# Reshaping a minibinder against an SRPBCC domain protein

The surface this binder covers is rich in aromatic side chains, with acidic residues scattered among them. It spans helices, strands and loops of the target, an SRPBCC domain-containing protein from a Gemmatimonadota bacterium. All structures and outcomes described here are computed predictions, and none comes from an experiment.

Target sequence: MSDQNATEKLRYSITINASREQVWQALFEDESFRRWTSLFAEGSYFVGDWSEGSEIRFLNAGTDGMISMIDANRPHEFMSIRHLGYIVNGVEDTESDEVKAWTPAFENYTLKDADGGTHLTVETDTFNDFVEYFNETWPKGLDEIKRIAES

Starting minibinder, 94 residues: DKEKEKKLLKIFKKKMKKILKKAKKEKKNLSKEEKKKLYKKVVFEVKAYLSAFIFWFPRNMSLGGDKDEDKAFYKLLEKEAKKVLFKIDKLFSQ

Structure prediction before any mutation:
């Protein structure tokens, strides 16, 4: 769409009683990633790596999902994921005008020290019509990240 | 989850209805060339909305983890988009 109202930026935060390194591991290591992201879509996982500039895919149990790039990776401080398109029913699309109307979509994680723990902020561009679902799910996802990081 | 599917489909249909309603209003008092331009814009708007819906759904929502349910839902969305595109075609043919 030529109208920028297709997406909006949402912000969620939580304070976690764990080091930035422990929170980082809970967010992005394979086992923990699968655990907290399953609250969004069952069987969620990634294929690729988190190195800055690398291509990475975020998939569900049906192997549909997002084709993305790591826009920035500053360990234990900041991760920026740039979502470029999708894979649905075996069809990849990062190039059509229809997809380019609302991409790139950023998903950014900021970790800061907070009195012996970590303040985690997630900023995500999201489809306007899914805001209600995100507002219901992200707090649960953050609570799970907290549980993993503090255990 | 049938309730999640029903709610998502309602959201999709509501947007399709808004697109069609807006097209009907904007078509009035347009030249032949202006109608052609509007037609292309409205068709693109339907297709772009479908692509945005498809983009965010697979990672951010689950109907129960059954890929056959997801495939059926995508087909349902495509069917609804085709119905609206047909109505747009009729609107702009007259």
């Amino acid at each position: 769409m030529s109208d920028q109202n297709a997406t909006e930026k949402l912000r969620y935060s939580i304070t976690i009683n764990a080091s930035r390194e422990q929170v980082w591991q809970a967010l992005f290591e394979d086992e923990s990633f699968r655990r907290w992201t399953s609250l969004f879509a069952e069987g969620s996982y990634f294929v690729g790596d988190w190195s800055e500039g690398s291509e990475i895919r975020f998939l569900n149990a049906g192997t549909d999902g997002m084709i993305s790039m790591i826009d920035a990776n500053r360990p234990h401080e900041f991760m920026s994921i740039r979502h470029l398109g999708y894979i649905v029913n075996g069809v990849e699309d990062t190039e059509s005008d229809e997809v380019k109307a609302w991409t790139p979509a950023f998903e950014n994680y900021t970790l800061k020290d907070a009195d012996g723990g970590t303040h985690l902020t997630v900023e995500t561009d999201t489809f306007n019509d899914f805001v209600e679902y995100f507002n219901e799910t992200w707090p649960k996802g953050l609570d799970e990240i907290k549980r993993i990081a503090e255990s | 989850d049938k309730e999640k599917e029903k709610k998502l489909l309602k959201i999709f249909k509501k947007k399709m209805k808004k697109i069609l309603k807006k097209a009907k209003k904007e078509k009035k008092n347009l030249s032949k060339e202006e109608k052609k331009k509007l037609y292309k814009k409205v068709v693109f708007e339907v297709k772009a909305y479908l692509s945005a819906f498809i983009f965010w759904f697979p990672r951010n929502m689950s109907l129960g983890g059954d890929k056959d349910e997801d495939k059926a839902f995508y087909k349902l969305l495509e069917k609804e988009a085709k119905k609206v595109l047909f109505k747009i075609d009729k609107l702009f043919s007259q």

The binder's second helix supplies most of the starting interface. Its Y49 lies against target F127 and D129, its F55 against the strands bearing target M66 and Y86, and its W56 among target W102, F127, F130 and F134. The first helix reaches target Y133, and the third reaches target D64. Each round applies one or more swaps to the best design so far and is judged against that design.

## The second helix and the surface around target W102 and F127

For binder Y49->V, the predicted change in binding is a large decrease. The tyrosine rests on target F127 and D129 and hydrogen-bonds to D129. Valine has neither the reach nor the hydroxyl, which may explain the loss, but the variant cannot be placed reliably, so its contacts are unknown. The starting design stays.

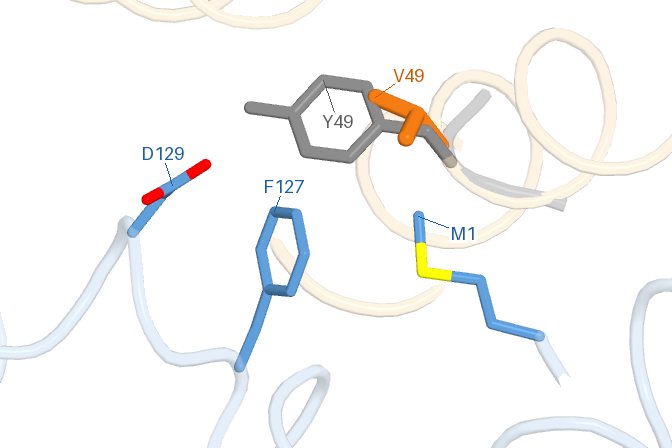
Y49->V laid onto the earlier design's pose near target M1, F127 and D129, with the old side chain gray, the new one orange and target residues blue. Throughout, dashed lines are the polar contacts of just the one model drawn; a bond that most other predictions lack is treated as absent in the text.

V42->A, earlier in the second helix, is likely an improvement in modelled binding. Neither side chain keeps a steady hold on the target, so the contacts do not explain the gain. A42 is carried forward.

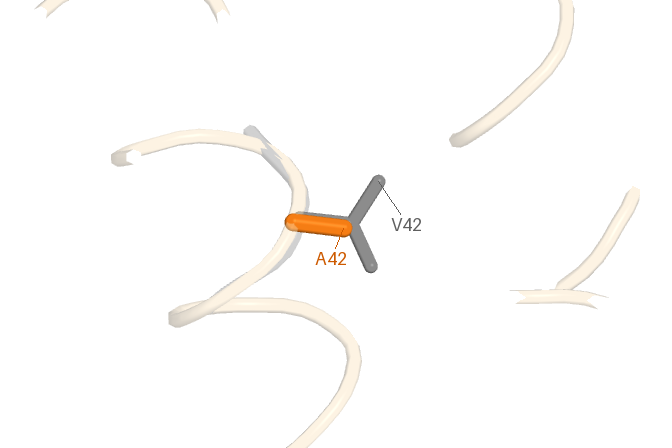
V42->A, with no target residue close enough to be drawn.

W56->F, within the binder's main contact patch, is predicted to disfavor binding. Phenylalanine still meets target W102, T126, F127 and F130, but gives up T7, A105 and F134. Binder Y74 also loses its hydrogen bond to target D64. The smaller ring probably fills this broad site less well, and W56 stays.

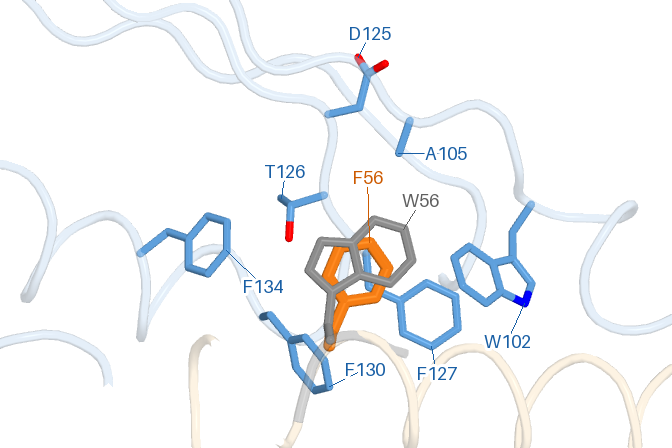
W56->F among target W102, A105, F127, F130 and F134.

With Y49->M, computed binding shows a large decrease, and no dependable bound arrangement emerges. Methionine is long and hydrophobic, yet offers no flat ring to target F127 and no hydroxyl to target D129. Greasy bulk alone seems a poor substitute for tyrosine, and the swap is dropped.

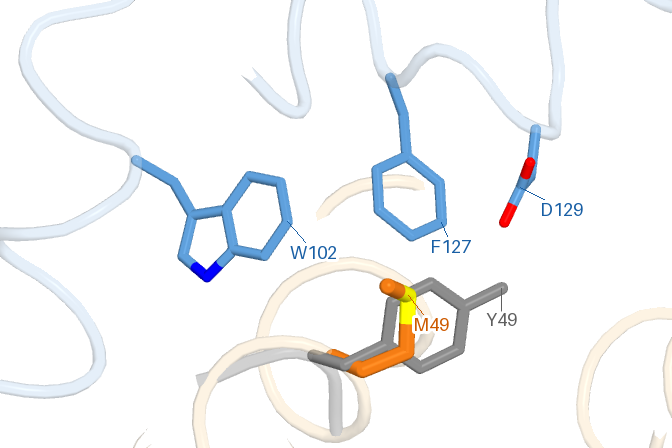
Y49->M laid onto the earlier design's pose, beside target W102, F127 and D129.

A48->D is likely a major setback for predicted binding. The binder's alanine sits against target W102 and hydrogen-bonds to it through the backbone. The variant's placement is uncertain, but pressing a carboxylate against that ring, close to acidic target E98, is plausibly costly. A48 remains.

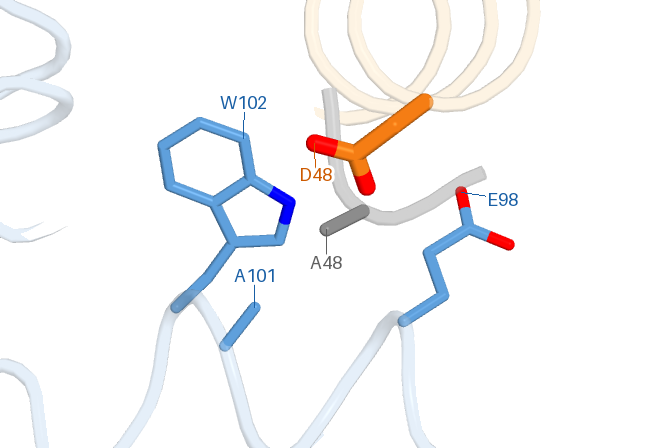
A48->D beside target E98, A101 and W102.

Together, F44->D, Y49->M and F55->T are predicted to strongly disfavor binding. They strip the second helix of rings that cover target D97, E98 and A101, target F127 and D129, and the target strands around M66 and Y86, respectively. No reliable complex results. Y49->M is already very damaging alone, so this round says little about the other swaps, and none is kept.

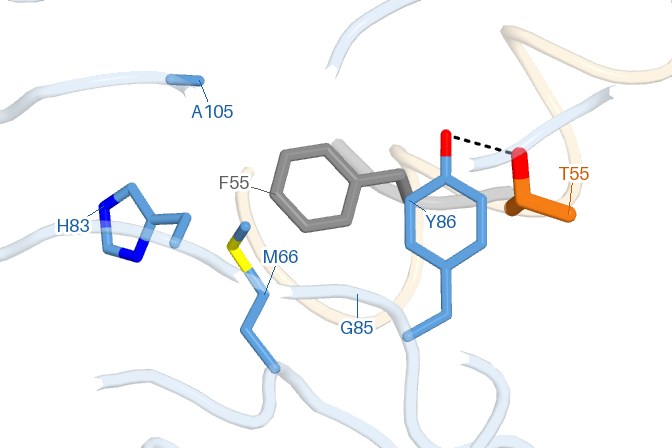
F55->T facing target M66, H83, G85, Y86 and A105.

## Along the second helix toward the target's strands

For E45->Y, P58->L and N60->F together, the predicted change in binding is an increase. Binder Y45 reaches target M1 and Q4, where glutamate has no lasting contact. Binder L58 keeps proline's contacts with target D64 and G65 and adds Y86, though a backbone hydrogen bond to target N60 disappears.

At the binder's own position 60, asparagine meets only target F134, whereas phenylalanine also meets F40, M66 and W138. A ring in this hydrophobic cluster is an appealing explanation, but no swap is tested alone, so the credit belongs to the set. All three are carried forward.

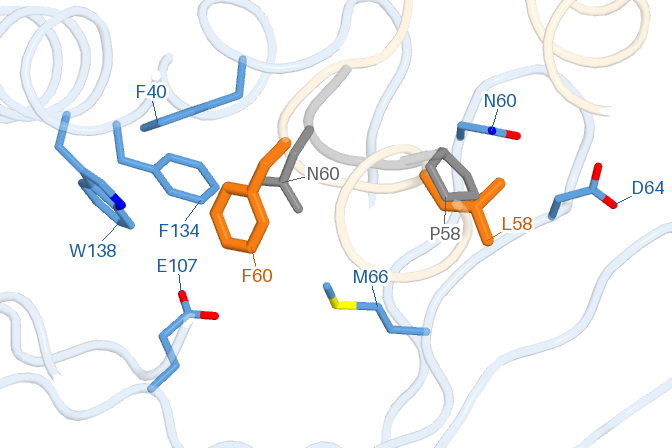
P58->L and N60->F with target F40, N60, D64, M66, F134 and W138.

The combination K47->H, F55->R and L58->N is likely a major setback in modelled binding. Histidine only grazes target E98, on which the lysine rests. Arginine retains target Y86 but loses M66, H83, G85 and W102. Asparagine adds hydrogen bonds to target N60 and D64, while binder S51 loses its bonds to target E98 and W102. The new polar contacts apparently cannot repay these losses, though no single swap can be blamed. The set is discarded.

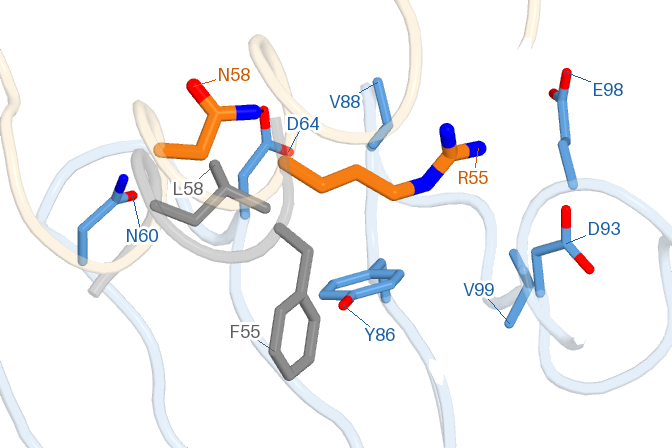
F55->R and L58->N near target N60, D64, Y86, V88 and E98.

A52->G, in the middle of the binding face, is predicted to favor binding. Alanine lies against target W102 and F127, while glycine hardly reaches either. Binder Y45 gains a backbone hydrogen bond to target N5, and binder S51 loses its bond to the backbone of target E98. Glycine usually destabilizes a helix, but removing the methyl may let its neighbors settle better, an idea the contacts do not establish. G52 joins the best design so far.

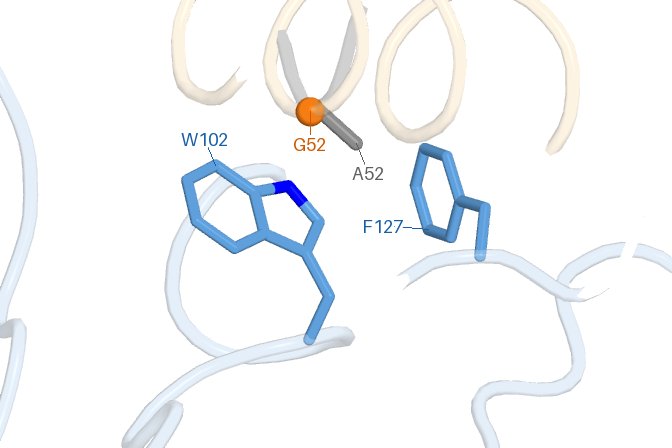
A52->G beside target W102 and F127.

## The loop after the second helix

For S62->I, the expected change in binding is a large decrease. The binder's serine sits against target A41, whereas isoleucine only brushes target F40, A41, E42 and N60. Salt bridges from binder K7 to target E136 and from binder K15 to target D129 also vanish. A bulkier residue here may shift the whole binder, and S62 stays.

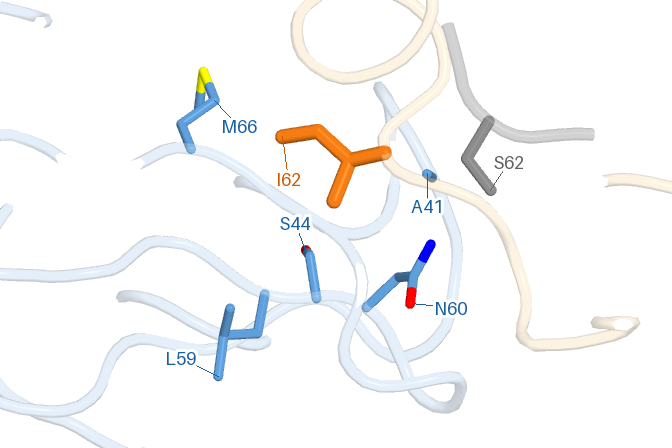
S62->I near target A41, S44, L59, N60 and M66.

L63->P is likely a wash for predicted binding. Leucine has no persistent partner, and proline just skims target E42, while binder S62 loses contact with target A41. This loop side chain seems to contribute little, and the best design so far keeps L63.

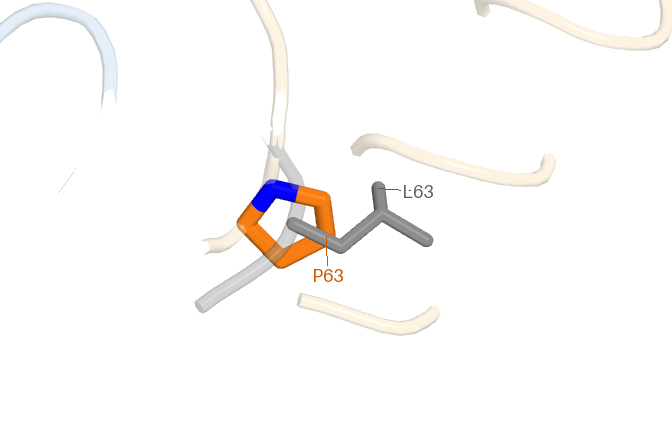
L63->P, with no target residue near enough to appear.

## The middle of the binding face

I54->V, in the second helix, is predicted to have a neutral influence on binding. Both side chains make only glancing contact with target V88, so trimming a carbon probably changes little. I54 is retained.

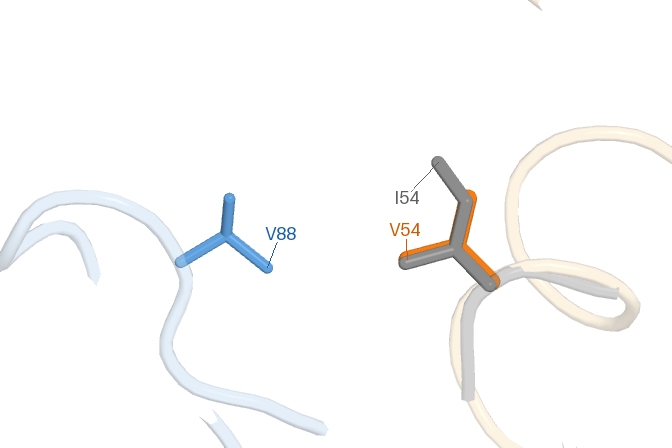
I54->V next to target V88.

With Y49->S, computed binding decreases. Serine hydrogen-bonds to target N5 but gives up tyrosine's packing against target F127 and D129, along with the hydrogen bond to D129. The drop is milder than with valine or methionine, although the surrounding design has changed since those rounds. All three results suggest that the site prefers a ring tipped with a hydroxyl, and Y49 stays.

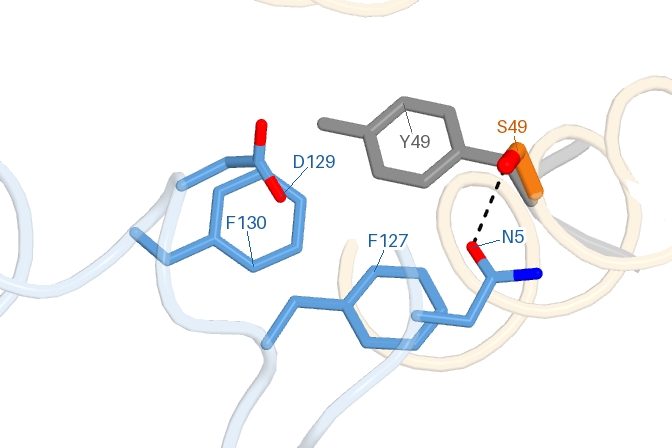
Y49->S with target N5, F127, D129 and F130.

F55->V is likely a setback for modelled binding. Valine still touches target M66, Y86 and W102 but no longer reaches H83 and G85, and binder F60 loses target M66. Here position 55 changes alone, and the result suggests that a hydrophobic side chain also needs enough breadth to span these strands. F55 is kept.

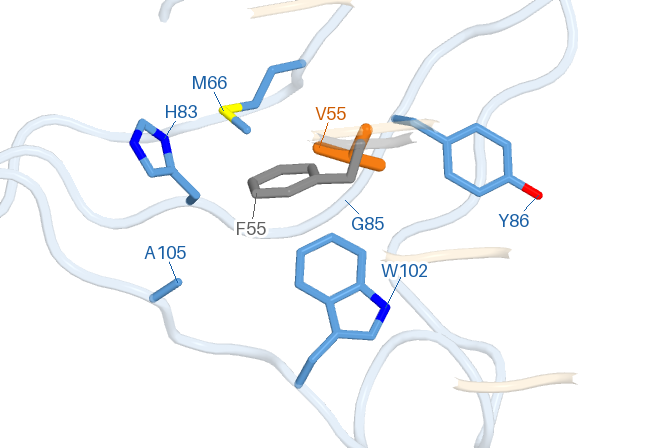
F55->V against target M66, H83, G85, Y86 and W102.

W56->F, now tried in the updated helix, is again predicted to disfavor binding. In this design tryptophan hydrogen-bonds to the backbone of target D125, which a phenylalanine side chain cannot do. Contacts with target W102 and F134 go as well. A loss in both backgrounds strengthens the inference that the larger ring suits this site, and W56 remains.

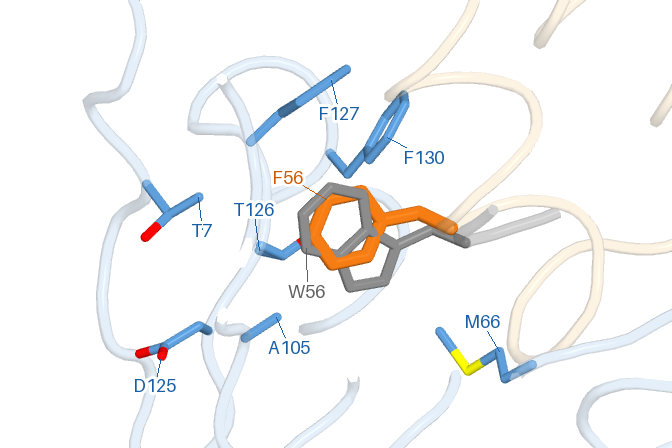
W56->F near target T7, M66, A105, D125, F127 and F130.

## The interface edges and the target's N-terminus

For the loop swap S62->M, the predicted change in binding is a large decrease. Methionine keeps target A41 and adds target N60. Yet binder K7 trades its salt bridge with target E136 for one with E132, and binder K15 loses its bridge to target D129. Isoleucine breaks the same original pairs, which suggests that bulk in this loop disturbs the distant first helix. The swap is dropped.

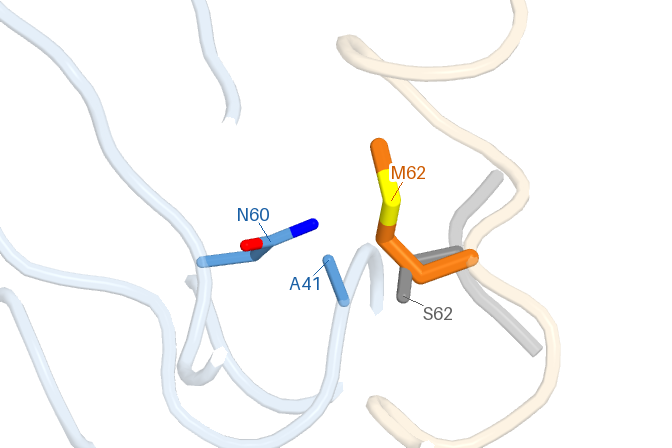
S62->M beside target A41 and N60.

K22->E, in the binder's first helix, is likely a wash in computed binding. Lysine leans on target Q4, while glutamate touches target M1 and hydrogen-bonds to target S2 and Q4. Meanwhile, binder Y45 and Y49 lose contacts with target N5. The changes may cancel, or bonds to a probably mobile chain end may be worth little. K22 stays.

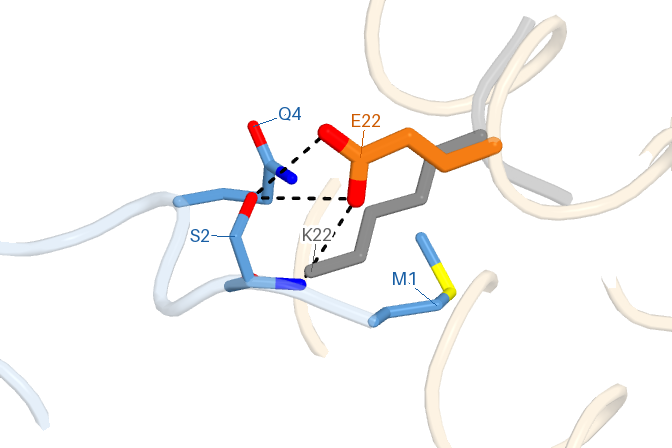
K22->E with target M1, S2 and Q4.

A48->K, on the binding face of the second helix, is predicted to disfavor binding. Lysine preserves the backbone hydrogen bond to target W102 and lies against target A101 and W102 instead of E98, but the salt bridges of binder K7 and K15 are lost. Since aspartate also fares poorly, the position seems to suit a small, uncharged residue. A48 is retained.

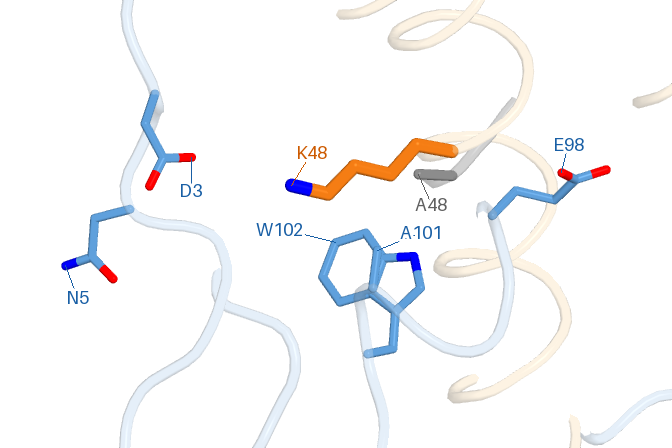
A48->K near target D3, N5, E98, A101 and W102.

## The whole interface

The best design overall carries V42->A, E45->Y, A52->G, P58->L and N60->F. It is predicted to bind far better than the starting design, and its interface is modelled with confidence.

Final sequence: DKEKEKKLLKIFKKKMKKILKKAKKEKKNLSKEEKKKLYKKAVFYVKAYLSGFIFWFLRFMSLGGDKDEDKAFYKLLEKEAKKVLFKIDKLFSQ

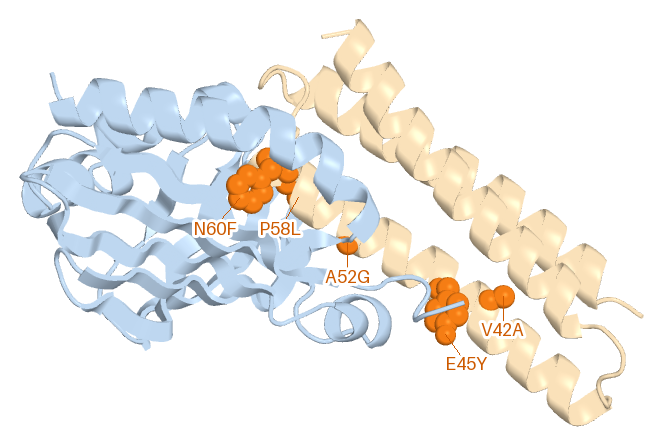
The final complex, with the target pale blue, the binder pale orange and side chains that differ from the start shown as orange spheres.

The predictions favor a binder whose second helix carries the interface on large aromatic side chains. Tyrosine at 49 covers target F127 and bonds to D129, phenylalanine at 55 spans the strands around target M66 and Y86, and tryptophan at 56 lies among the target's rings while bonding to its D125 backbone. Binder Y45, L58 and F60 are favored as a group, with F60 reaching the cluster around target F40 and W138.

Alongside these large residues, the predictions favor small ones: alanine at binder position 48, glycine at 52 and serine at 62. Alanine at 42 also helps, for no reason evident in the contacts. Modelled salt bridges join binder K7, K15, R59 and K71 to target E136, D129, E107 and D64, respectively, although no round tests them directly.

For predicted binding, the changes to avoid are replacing the rings at binder positions 49, 55 and 56 with smaller side chains, placing a charged residue at 48, and adding hydrophobic bulk at 62. A swap that gains contacts locally can still cost others far away, so each is best judged across the whole interface.